# Reading an acidic site: a nanobody against a DUF1284 domain

At the heart of this site sits one glutamate, held from several directions at once by a nanobody's arginines and a tyrosine. The target is a DUF1284 domain-containing protein from a Thermoprotei archaeon; DUF marks a domain of unknown function.

Target sequence: MARLRGHHLICLHFFKPEALGEAFASKARHVLSRLESGEPIIVVDDADEVCSACPYLRGDECAYSEGAEEEIKAMDRDALKLLGLEKGAVTTWSYVKEKVSNVIGEWRSKYCSECEWNKSCFGA

Starting nanobody: EVQLVESGGGLVQAGGSLGLSCSASGLTSSDYSFGWYRQAPGKQREFVARIYSSNHPLYADTVKGRFTISRDNAKNTVYLQMNSLKPEDTAVYYCSSRESRLNQYWGQGTLVTVSS

In silico complex, binder last:
């Protein structure tokens, strides 16, 4: 099973992984290929397989900014609420993709305006 | 130059309430969020709450249901209403602002002491 945290269930549909370097891009593409082939997803609340190649990972926590992991966990919980999922749920990428299409407008409105990668994800 | 000034800290008994405020000046964008963080002695600074430019609030699990973040855009001011306070909430509370380019600015902090 692929382990994914809440905000990755939304953002990985749009994120251009080259933005975080070749190691991250290679890992992200590998995970996405497995998901598109139908590998089941287990929802987690901590650093997942994609995080393992992230340049901001320090130990088992995201260090994007001070206190980032706790903020990201809160974003993860909101992502799961929007998707109708809970920690420990088993789902598929195709199910998640369908749900994301219905909630992406709200997600963008809440979080994406100050995100460094907003233009890369959504164009323009 | 961006400047953030916190106020409202003090001594309060467990179970009590306290309101913090933070005034921002020098912000050049209207598309920014405010955050509250706290640091207890000997611990790392931790996330408490953030209110995004969309007016969407986000809370750490340890404060959800007890704390309320709000903002007044006309005054460039963020508030943190803290209810049902516990001794574990004792910390220096820091205001932050974050522009859309992820530039984050910090205030100097205000001490909150919750006595048992």
């Amino acid at each position: 099973m692929a382990r994914l945290r809440g905000h990755h269930l939304i953002c990985l549909h749009f994120f251009k992984p080259e933005a975080l370097g070749e190691a991250f891009a290679s890992k992200a593409r590998h995970v996405l290929s497995r998901l598109e082939s139908g590998e089941p997803i287990i929802v987690v609340d901590d650093a997942d397989e994609v995080c393992s190649a992230c340049p901001y990972l320090r130990g088992d926590e995201c260090a994007y900014s001070e206190g980032a992991e706790e903020e990201i966990k809160a974003m993860d919980r909101d992502a799961l609420k929007l998707l109708g999922l809970e920690k420990g749920a088993v789902t598929t990428w195709s199910y998640v993709k369908e749900k994301v299409s219905n909630v992406i407008g709200e997600w963008r409105s809440k979080y994406c305006s100050e995100c460094e990668w907003n233009k890369s994800c959504f164009g323009a | 130059e961006v400047q953030l000034v916190e106020s409202g800290g003090g001594l309060v008994q467990a179970g009590g309430s306290l309101g913090l405020s933070c005034s921002a000046s020098g912000l050049t964008s209207s598309d920014y969020s405010f955050g509250w963080y706290r640091q207890a002695p000997g611990k790392q600074r931790e996330f408490v709450a953030r209110i995004y430019s969309s007016n969407h609030p986000l809370y750490a699990d340890t404060v959800k249901g007890r704390f309320t973040i709000s903002r007044d855009n006309a005054k460039n001011t963020v508030y943190l209403q803290m209810n049902s306070l516990k001794p574990e909430d004792t910390a220096v509370y820091y205001c932050s602002s974050r522009e859309s380019r992820l530039n984050q600015y910090w205030g100097q902090g205000t001490l909150v002491t919750v006595s048992s």

Numbering simply runs along each chain as shown, not by an antibody scheme. The structures and the effects on binding described here are all computed; none is measured at the bench.

The glutamate is the target's E71, on a helix with E70, A74, M75 and R77. A second helix brings S109, K110, Y111 and E114, and nearby loops add Y64, E66 and E116. In the starting model, the binder's R50 and R98 form salt bridges with E71, and Y52 hydrogen-bonds to it. R98 also pairs with E114, which S33 hydrogen-bonds, while L58 rests on A74, M75 and Y111. This starting design is the first baseline.

## The rim near E114 and E116

S100 sits in the binder's third loop (CDR3), near two target glutamates. What happens with S100N, which swaps one small polar side chain for a larger one? The variant ranks level with the baseline, which stays. N100 remains only loosely near E114 and E116, so the polar swap probably changes little there.

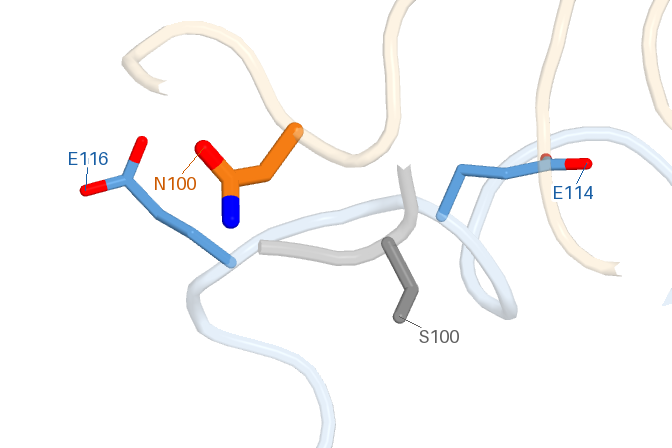
S100N beside the target's E114 and E116, with the old side chain in gray, the new one in orange and target residues in blue; the old binder is laid onto the new pose. In every panel, a dashed line is a polar contact in that particular model; the text follows the consensus of the predictions, so the two can differ.

Now take H56Q/Y59F/S100T, two mutations in the second loop (CDR2) and one in the third. Does the set move the ranking? It outperforms the baseline in silico and replaces it. H56 touched K110 and hydrogen-bonded to Y111; Q56 keeps only K110. T100 gains contact and a hydrogen bond with E116, while S53 and S54 lose their bonds to S113 and S109. The gains may outweigh the losses, but the three mutations cannot be separated here.

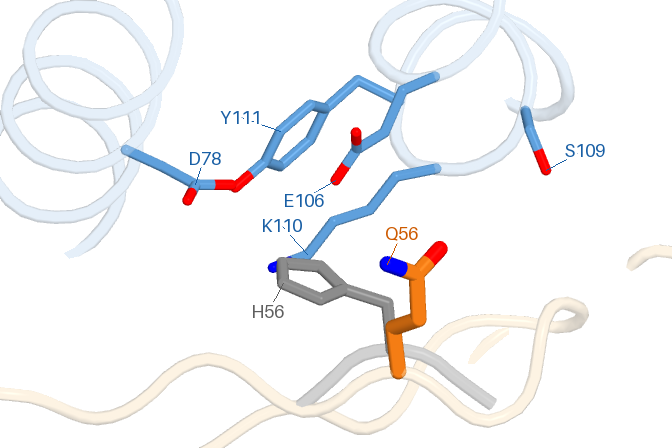
H56Q near the target's S109, K110 and Y111.

In the first loop (CDR1), S33 hydrogen-bonds to E114. What does S33A do, taking away only a hydroxyl? It is predicted to weaken binding severely, and the baseline stands. A33 still touches E114 but cannot make the side-chain bond. S53 picks up bonds to E114, yet R98 loses its salt bridge there. A likely reason is that E114 needs polar and charged partners together.

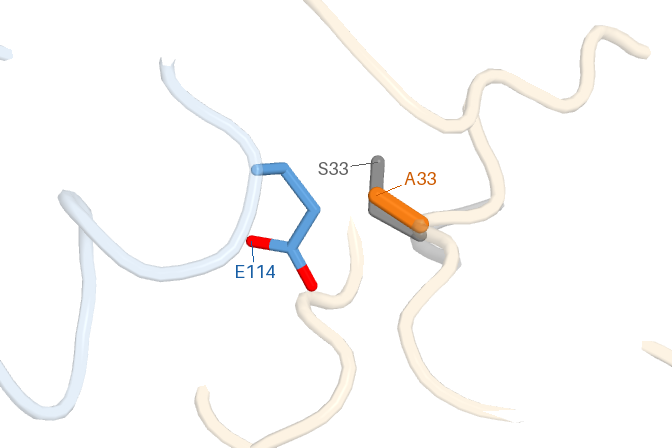
S33A facing the target's E114.

Position 59 lies at the edge of CDR2, close to A74 and R77. Does F59Y, which restores the starting tyrosine's hydroxyl, matter? Predicted affinity holds steady, and the baseline is kept. Both side chains have only slight contact with A74 and R77, so the hydroxyl probably finds little to do.

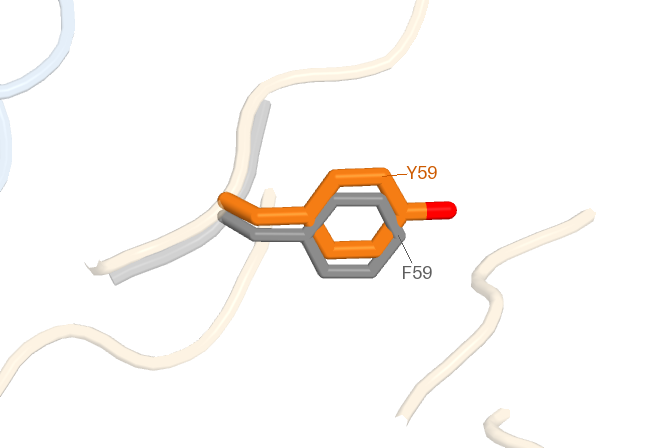
F59Y, with no target residue close enough to be drawn.

## The second and third loops together

How does L58G/F59L/R101K fare, with two mutations in CDR2 and one in CDR3? It ranks far lower, so the baseline remains. L58 had covered A74 and M75, and R101 had touched Y64 while its backbone bonded to that of E114. The variant's placement is too uncertain to compare contacts. Glycine does remove the whole greasy side chain at 58, a plausible cost, though the blame cannot be assigned.

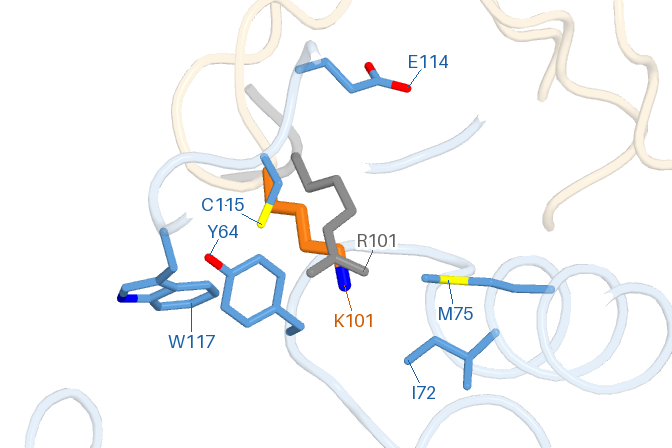
R101K near the target's Y64, I72, M75 and E114.

What about S33H/Y52F/F59G, spread over the first two loops? Binding is predicted to diminish greatly, and the baseline is unchanged. S33 had bonded to E114, and Y52 had bonded to E71 while lying against K110, Y111 and E114. Phenylalanine lacks the hydroxyl for that bond, which may contribute. With no dependable pose and three mutations, the contacts cannot settle it.

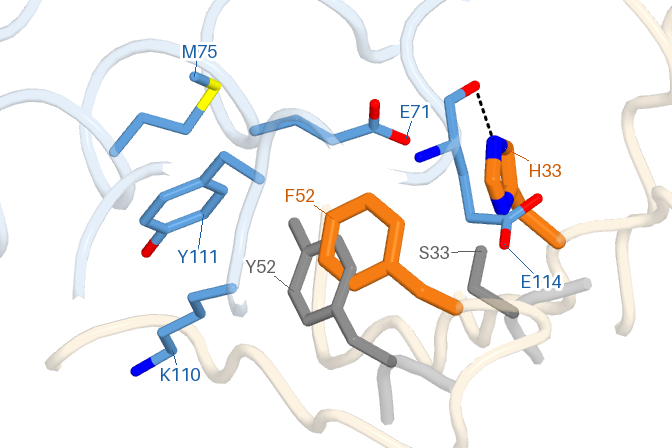
Y52F and S33H near the target's E71, M75, K110, Y111 and E114.

Consider L58V/R101H/L102Y: a trimmed CDR2 side chain and two aromatic replacements in CDR3. Does the target accept them? The variant underperforms in silico by a wide margin, leaving the baseline in place. L58 had covered A74 and M75, R101 had met Y64 and E114, and L102 had touched Y56, Y64 and E116. The new arrangement cannot be modelled reliably, so no contact-based reason is available.

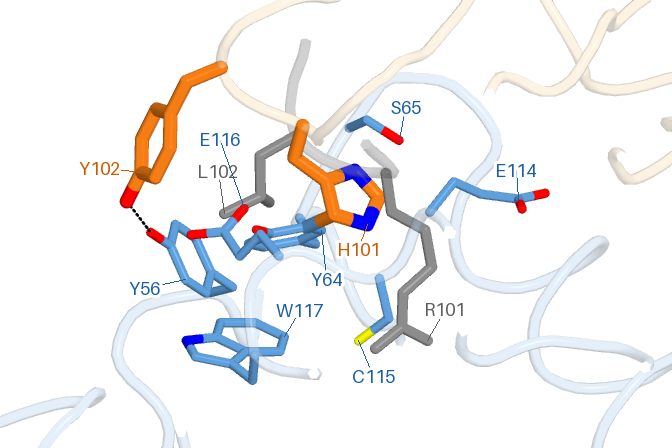
R101H and L102Y near the target's Y56, Y64, E114 and E116.

S54N/E99K/L102I changes the tip of CDR2 and two places in CDR3. Is that an improvement? Yes: predicted affinity rises, and this variant becomes the baseline. N54 now hydrogen-bonds to S109 and lies against K110, where S54 had only slight contact. K99 places a positive charge near E114 in place of a negative one, a plausible benefit. I102 keeps E116 but leaves Y56 and Y64, and T100 loses its bond to E116. Credit belongs to the set.

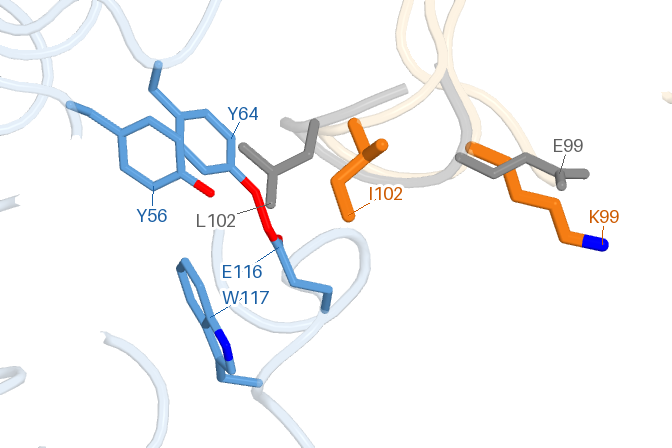
L102I and E99K near the target's Y56, Y64 and E116.

Since E114 and E116 are acidic, would T100R, a long positive side chain in CDR3, suit them? The variant ranks lower, so the baseline holds. R100 gains a backbone-to-backbone hydrogen bond with E114 but no salt bridge. The contacts give no clear reason for the drop; they show only that added charge does not guarantee a charge pair.

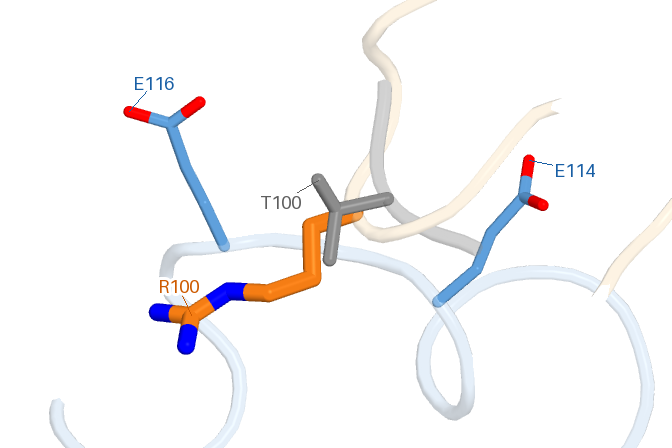
T100R beside the target's E114 and E116.

## The A74 and M75 patch

What becomes of N54D/L58I/R98P, which touches both CDR2 and CDR3? It is predicted to weaken binding drastically, and the baseline stays. N54 had bonded to S109, L58 had covered A74 and M75, and R98 had bridged E71 and E114. Proline carries no charge to replace those bridges, a likely part of the loss. The pose is not trustworthy enough to apportion the rest.

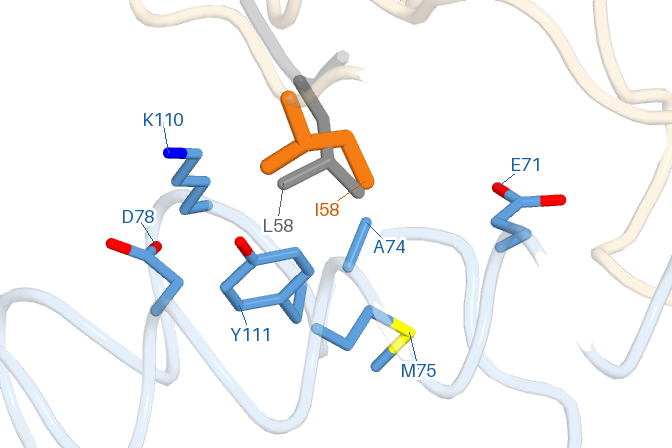
L58I near the target's E71, A74, M75 and Y111.

Can CDR2 be rebuilt as R50Y/Y52V/L58Y? Predicted affinity falls steeply, and the baseline is retained. R50 had formed a salt bridge with E71, Y52 had bonded to the same glutamate, and L58 had covered A74 and M75. Neither tyrosine nor valine carries the positive charge of R50, which may be costly beside E71. The binding pose is unclear, and the mutations remain entangled.

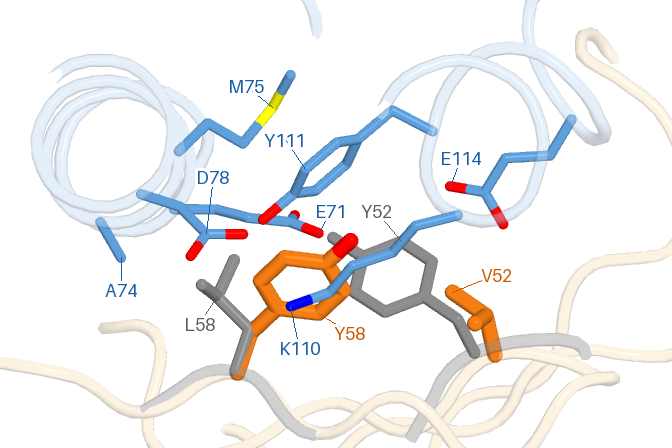
L58Y and Y52V near the target's E71, A74, M75, K110, Y111 and E114, with the variant laid onto the earlier design's pose.

What if L58Y stands alone? It ranks far below the baseline, which does not change. This single mutation puts a larger, more polar side chain where leucine had met A74 and M75. Poor fit in that greasy patch is a reasonable inference, although the model offers no reliable pose to confirm it.

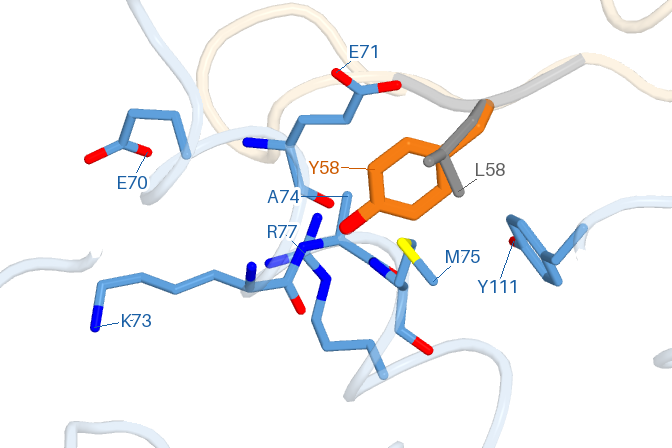
L58Y near the target's E70, A74, M75, R77 and Y111, with the variant laid onto the earlier design's pose.

## The polar corner and the Y64 side

N54S/K99E/Q104E puts serine back at the CDR2 tip and adds two acids in CDR3. How does the ranking respond? The variant underperforms heavily in silico, so the baseline survives. S54 loses the bond to S109, and E99 sits near E114. R98 loses its salt bridge with E114, and R101 its contacts there. Extra negative charge near an acidic surface may explain part of this, but the mutations act together.

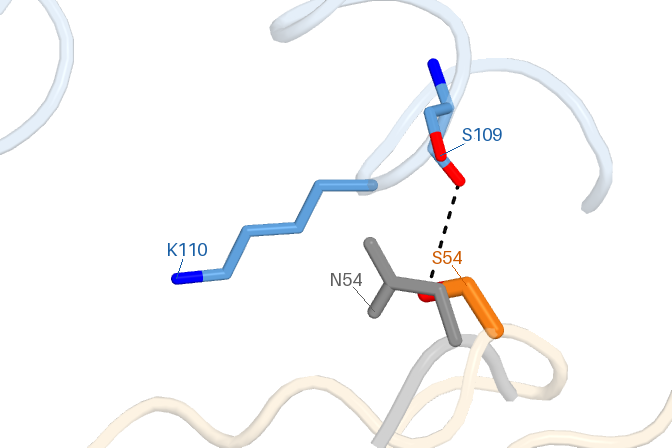
N54S near the target's S109 and K110.

Does I102P, a compact ring in CDR3, fit beside the loops of the target? It is predicted to boost binding and becomes the baseline. I102 had touched E116; P102 turns to Y64 instead. T100 now meets E116, and the framework residue W106 meets E66. The wider contact around the loop may matter more than the one contact lost.

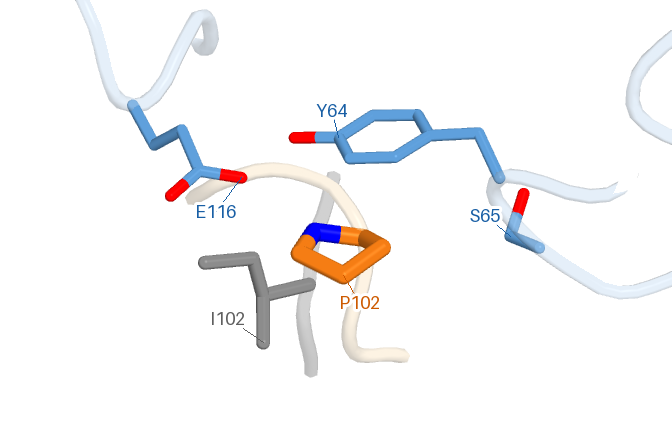
I102P near the target's Y64, S65 and E116.

Next comes R50Y/Y52W/R98S, which replaces two arginines and a tyrosine. Can the site do without them? Binding is predicted to weaken enormously, and the baseline stays put. R50 and R98 had both bridged E71, R98 had also paired with E114, and Y52 had bonded to E71. Losing two positive charges from an acidic site is a likely cause, though the pose is unresolved and Y52W is part of the set.

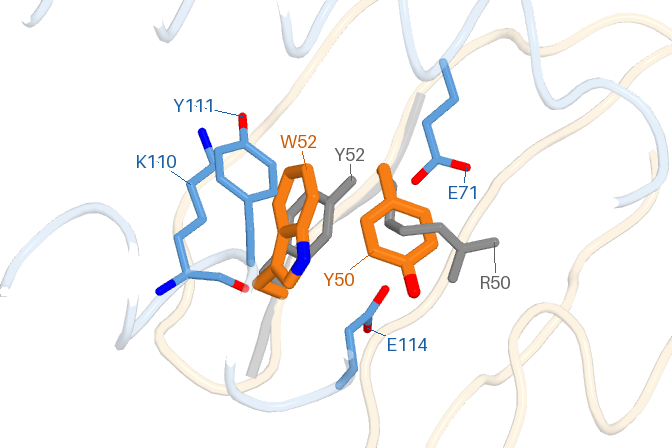
Y52W and R50Y near the target's E71, K110, Y111 and E114, with the variant laid onto the earlier design's pose.

How does F59Y/K99E/T100G compare? It ranks lower, and the baseline remains. F59 loses a backbone hydrogen bond to R77, G100 no longer meets E116, and R101 loses its contacts with E114. E99 again brings negative charge near E114, a plausible penalty. F59Y alone was neutral on an earlier baseline, but that does not isolate the cause here.

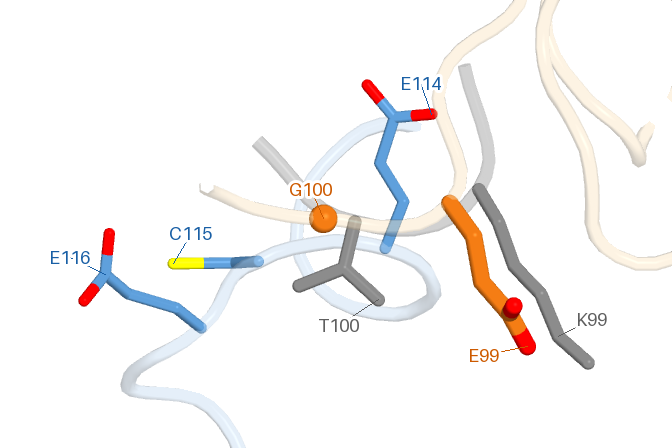
T100G and K99E near the target's E114, C115 and E116.

## Around E71 and Y64

Y52K/N54R/F59W brings two positive side chains and a larger aromatic into CDR2. Does this help? The variant is predicted to diminish binding sharply, so the baseline is kept. K52 touches only K110, losing E71, Y111 and E114, and R54 loses the bond to S109. W59 keeps its backbone bond to R77. Placing lysine against K110 sets like charges together, one likely cost among three mutations.

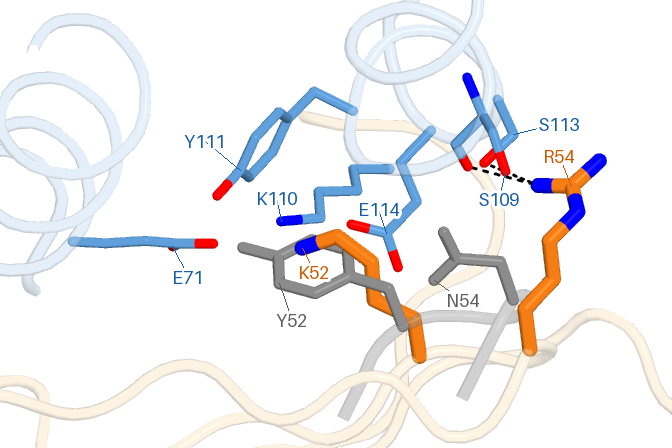
Y52K and N54R near the target's E71, S109, K110, Y111 and E114.

Would Y52W alone serve, keeping an aromatic at the centre? Predicted affinity drops a long way, and the baseline is untouched. W52 still lies against K110, Y111 and E114 and bonds to the backbone of K110, but the bond to E71 is gone. Tryptophan is bulkier and lacks tyrosine's hydroxyl, so aromatic contact alone seems insufficient.

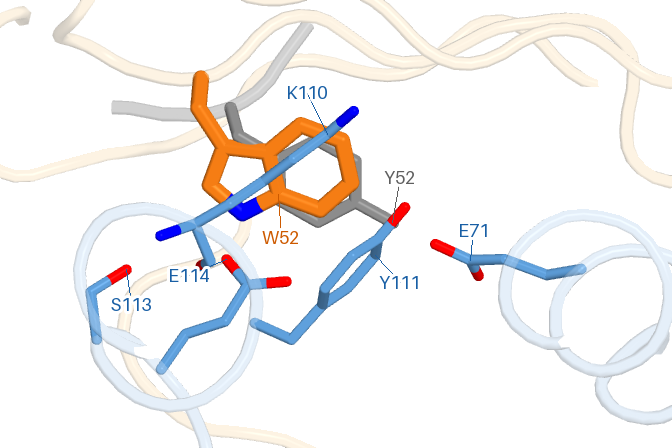
Y52W near the target's E71, K110, Y111 and E114.

Finally, what does P102L do, returning the starting leucine to CDR3? It ranks lower, leaving the baseline as it is. L102 touches Y56, Y64 and E116, and its backbone bonds to E116. Yet R101 loses contact with E114, and W106 with E66. More contact at one position may not repay losses around it.

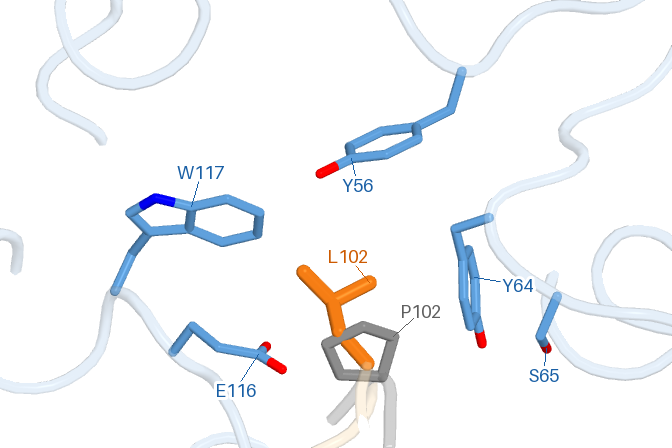
P102L near the target's Y56, Y64, S65 and E116.

The overall best is therefore the baseline set by I102P. It ranks far above the starting design and carries S54N, H56Q, Y59F, E99K, S100T and L102P relative to it.

Final nanobody: EVQLVESGGGLVQAGGSLGLSCSASGLTSSDYSFGWYRQAPGKQREFVARIYSNNQPLFADTVKGRFTISRDNAKNTVYLQMNSLKPEDTAVYYCSSRKTRPNQYWGQGTLVTVSS

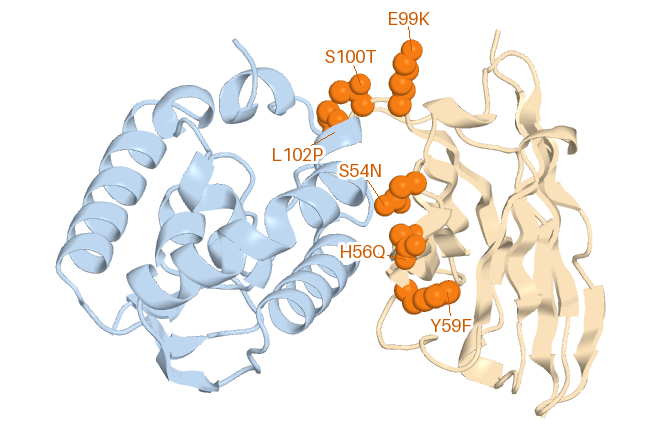
The whole final complex, with the target in pale blue, the binder in pale orange and the side chains that differ from the start as orange spheres.

## What this target wants from a binder

The predictions favor positive charge facing E71 and E114. R50 and R98 supply it, and every variant that replaces either ranks far lower, though always alongside other mutations. Y52 is better supported: tryptophan alone is costly, which favors a side chain that combines an aromatic face with a hydrogen bond to E71. S33 also looks important, since losing its hydroxyl alone is predicted to be severe.

At 58, the predictions favor leucine over A74 and M75. Tyrosine fails there on its own in the model; glycine, valine and isoleucine appear only in poorly ranked combinations. At 54, asparagine suits S109 and K110, though its value is never isolated.

In CDR3, proline at 102 is favored over both isoleucine and leucine in single swaps. Lysine at 99 looks preferable to glutamate near E114, but only from grouped mutations. Position 100 tolerates serine or asparagine equally in the starting context, while arginine in place of threonine later ranks lower. Position 59 accepts phenylalanine or tyrosine when tested alone.

What the predictions advise against is adding acids near E114, losing the arginines at E71, or putting bulk or polarity on the A74 and M75 patch. They also caution against judging a mutation by its own contacts alone, because its neighbours' contacts can shift with it.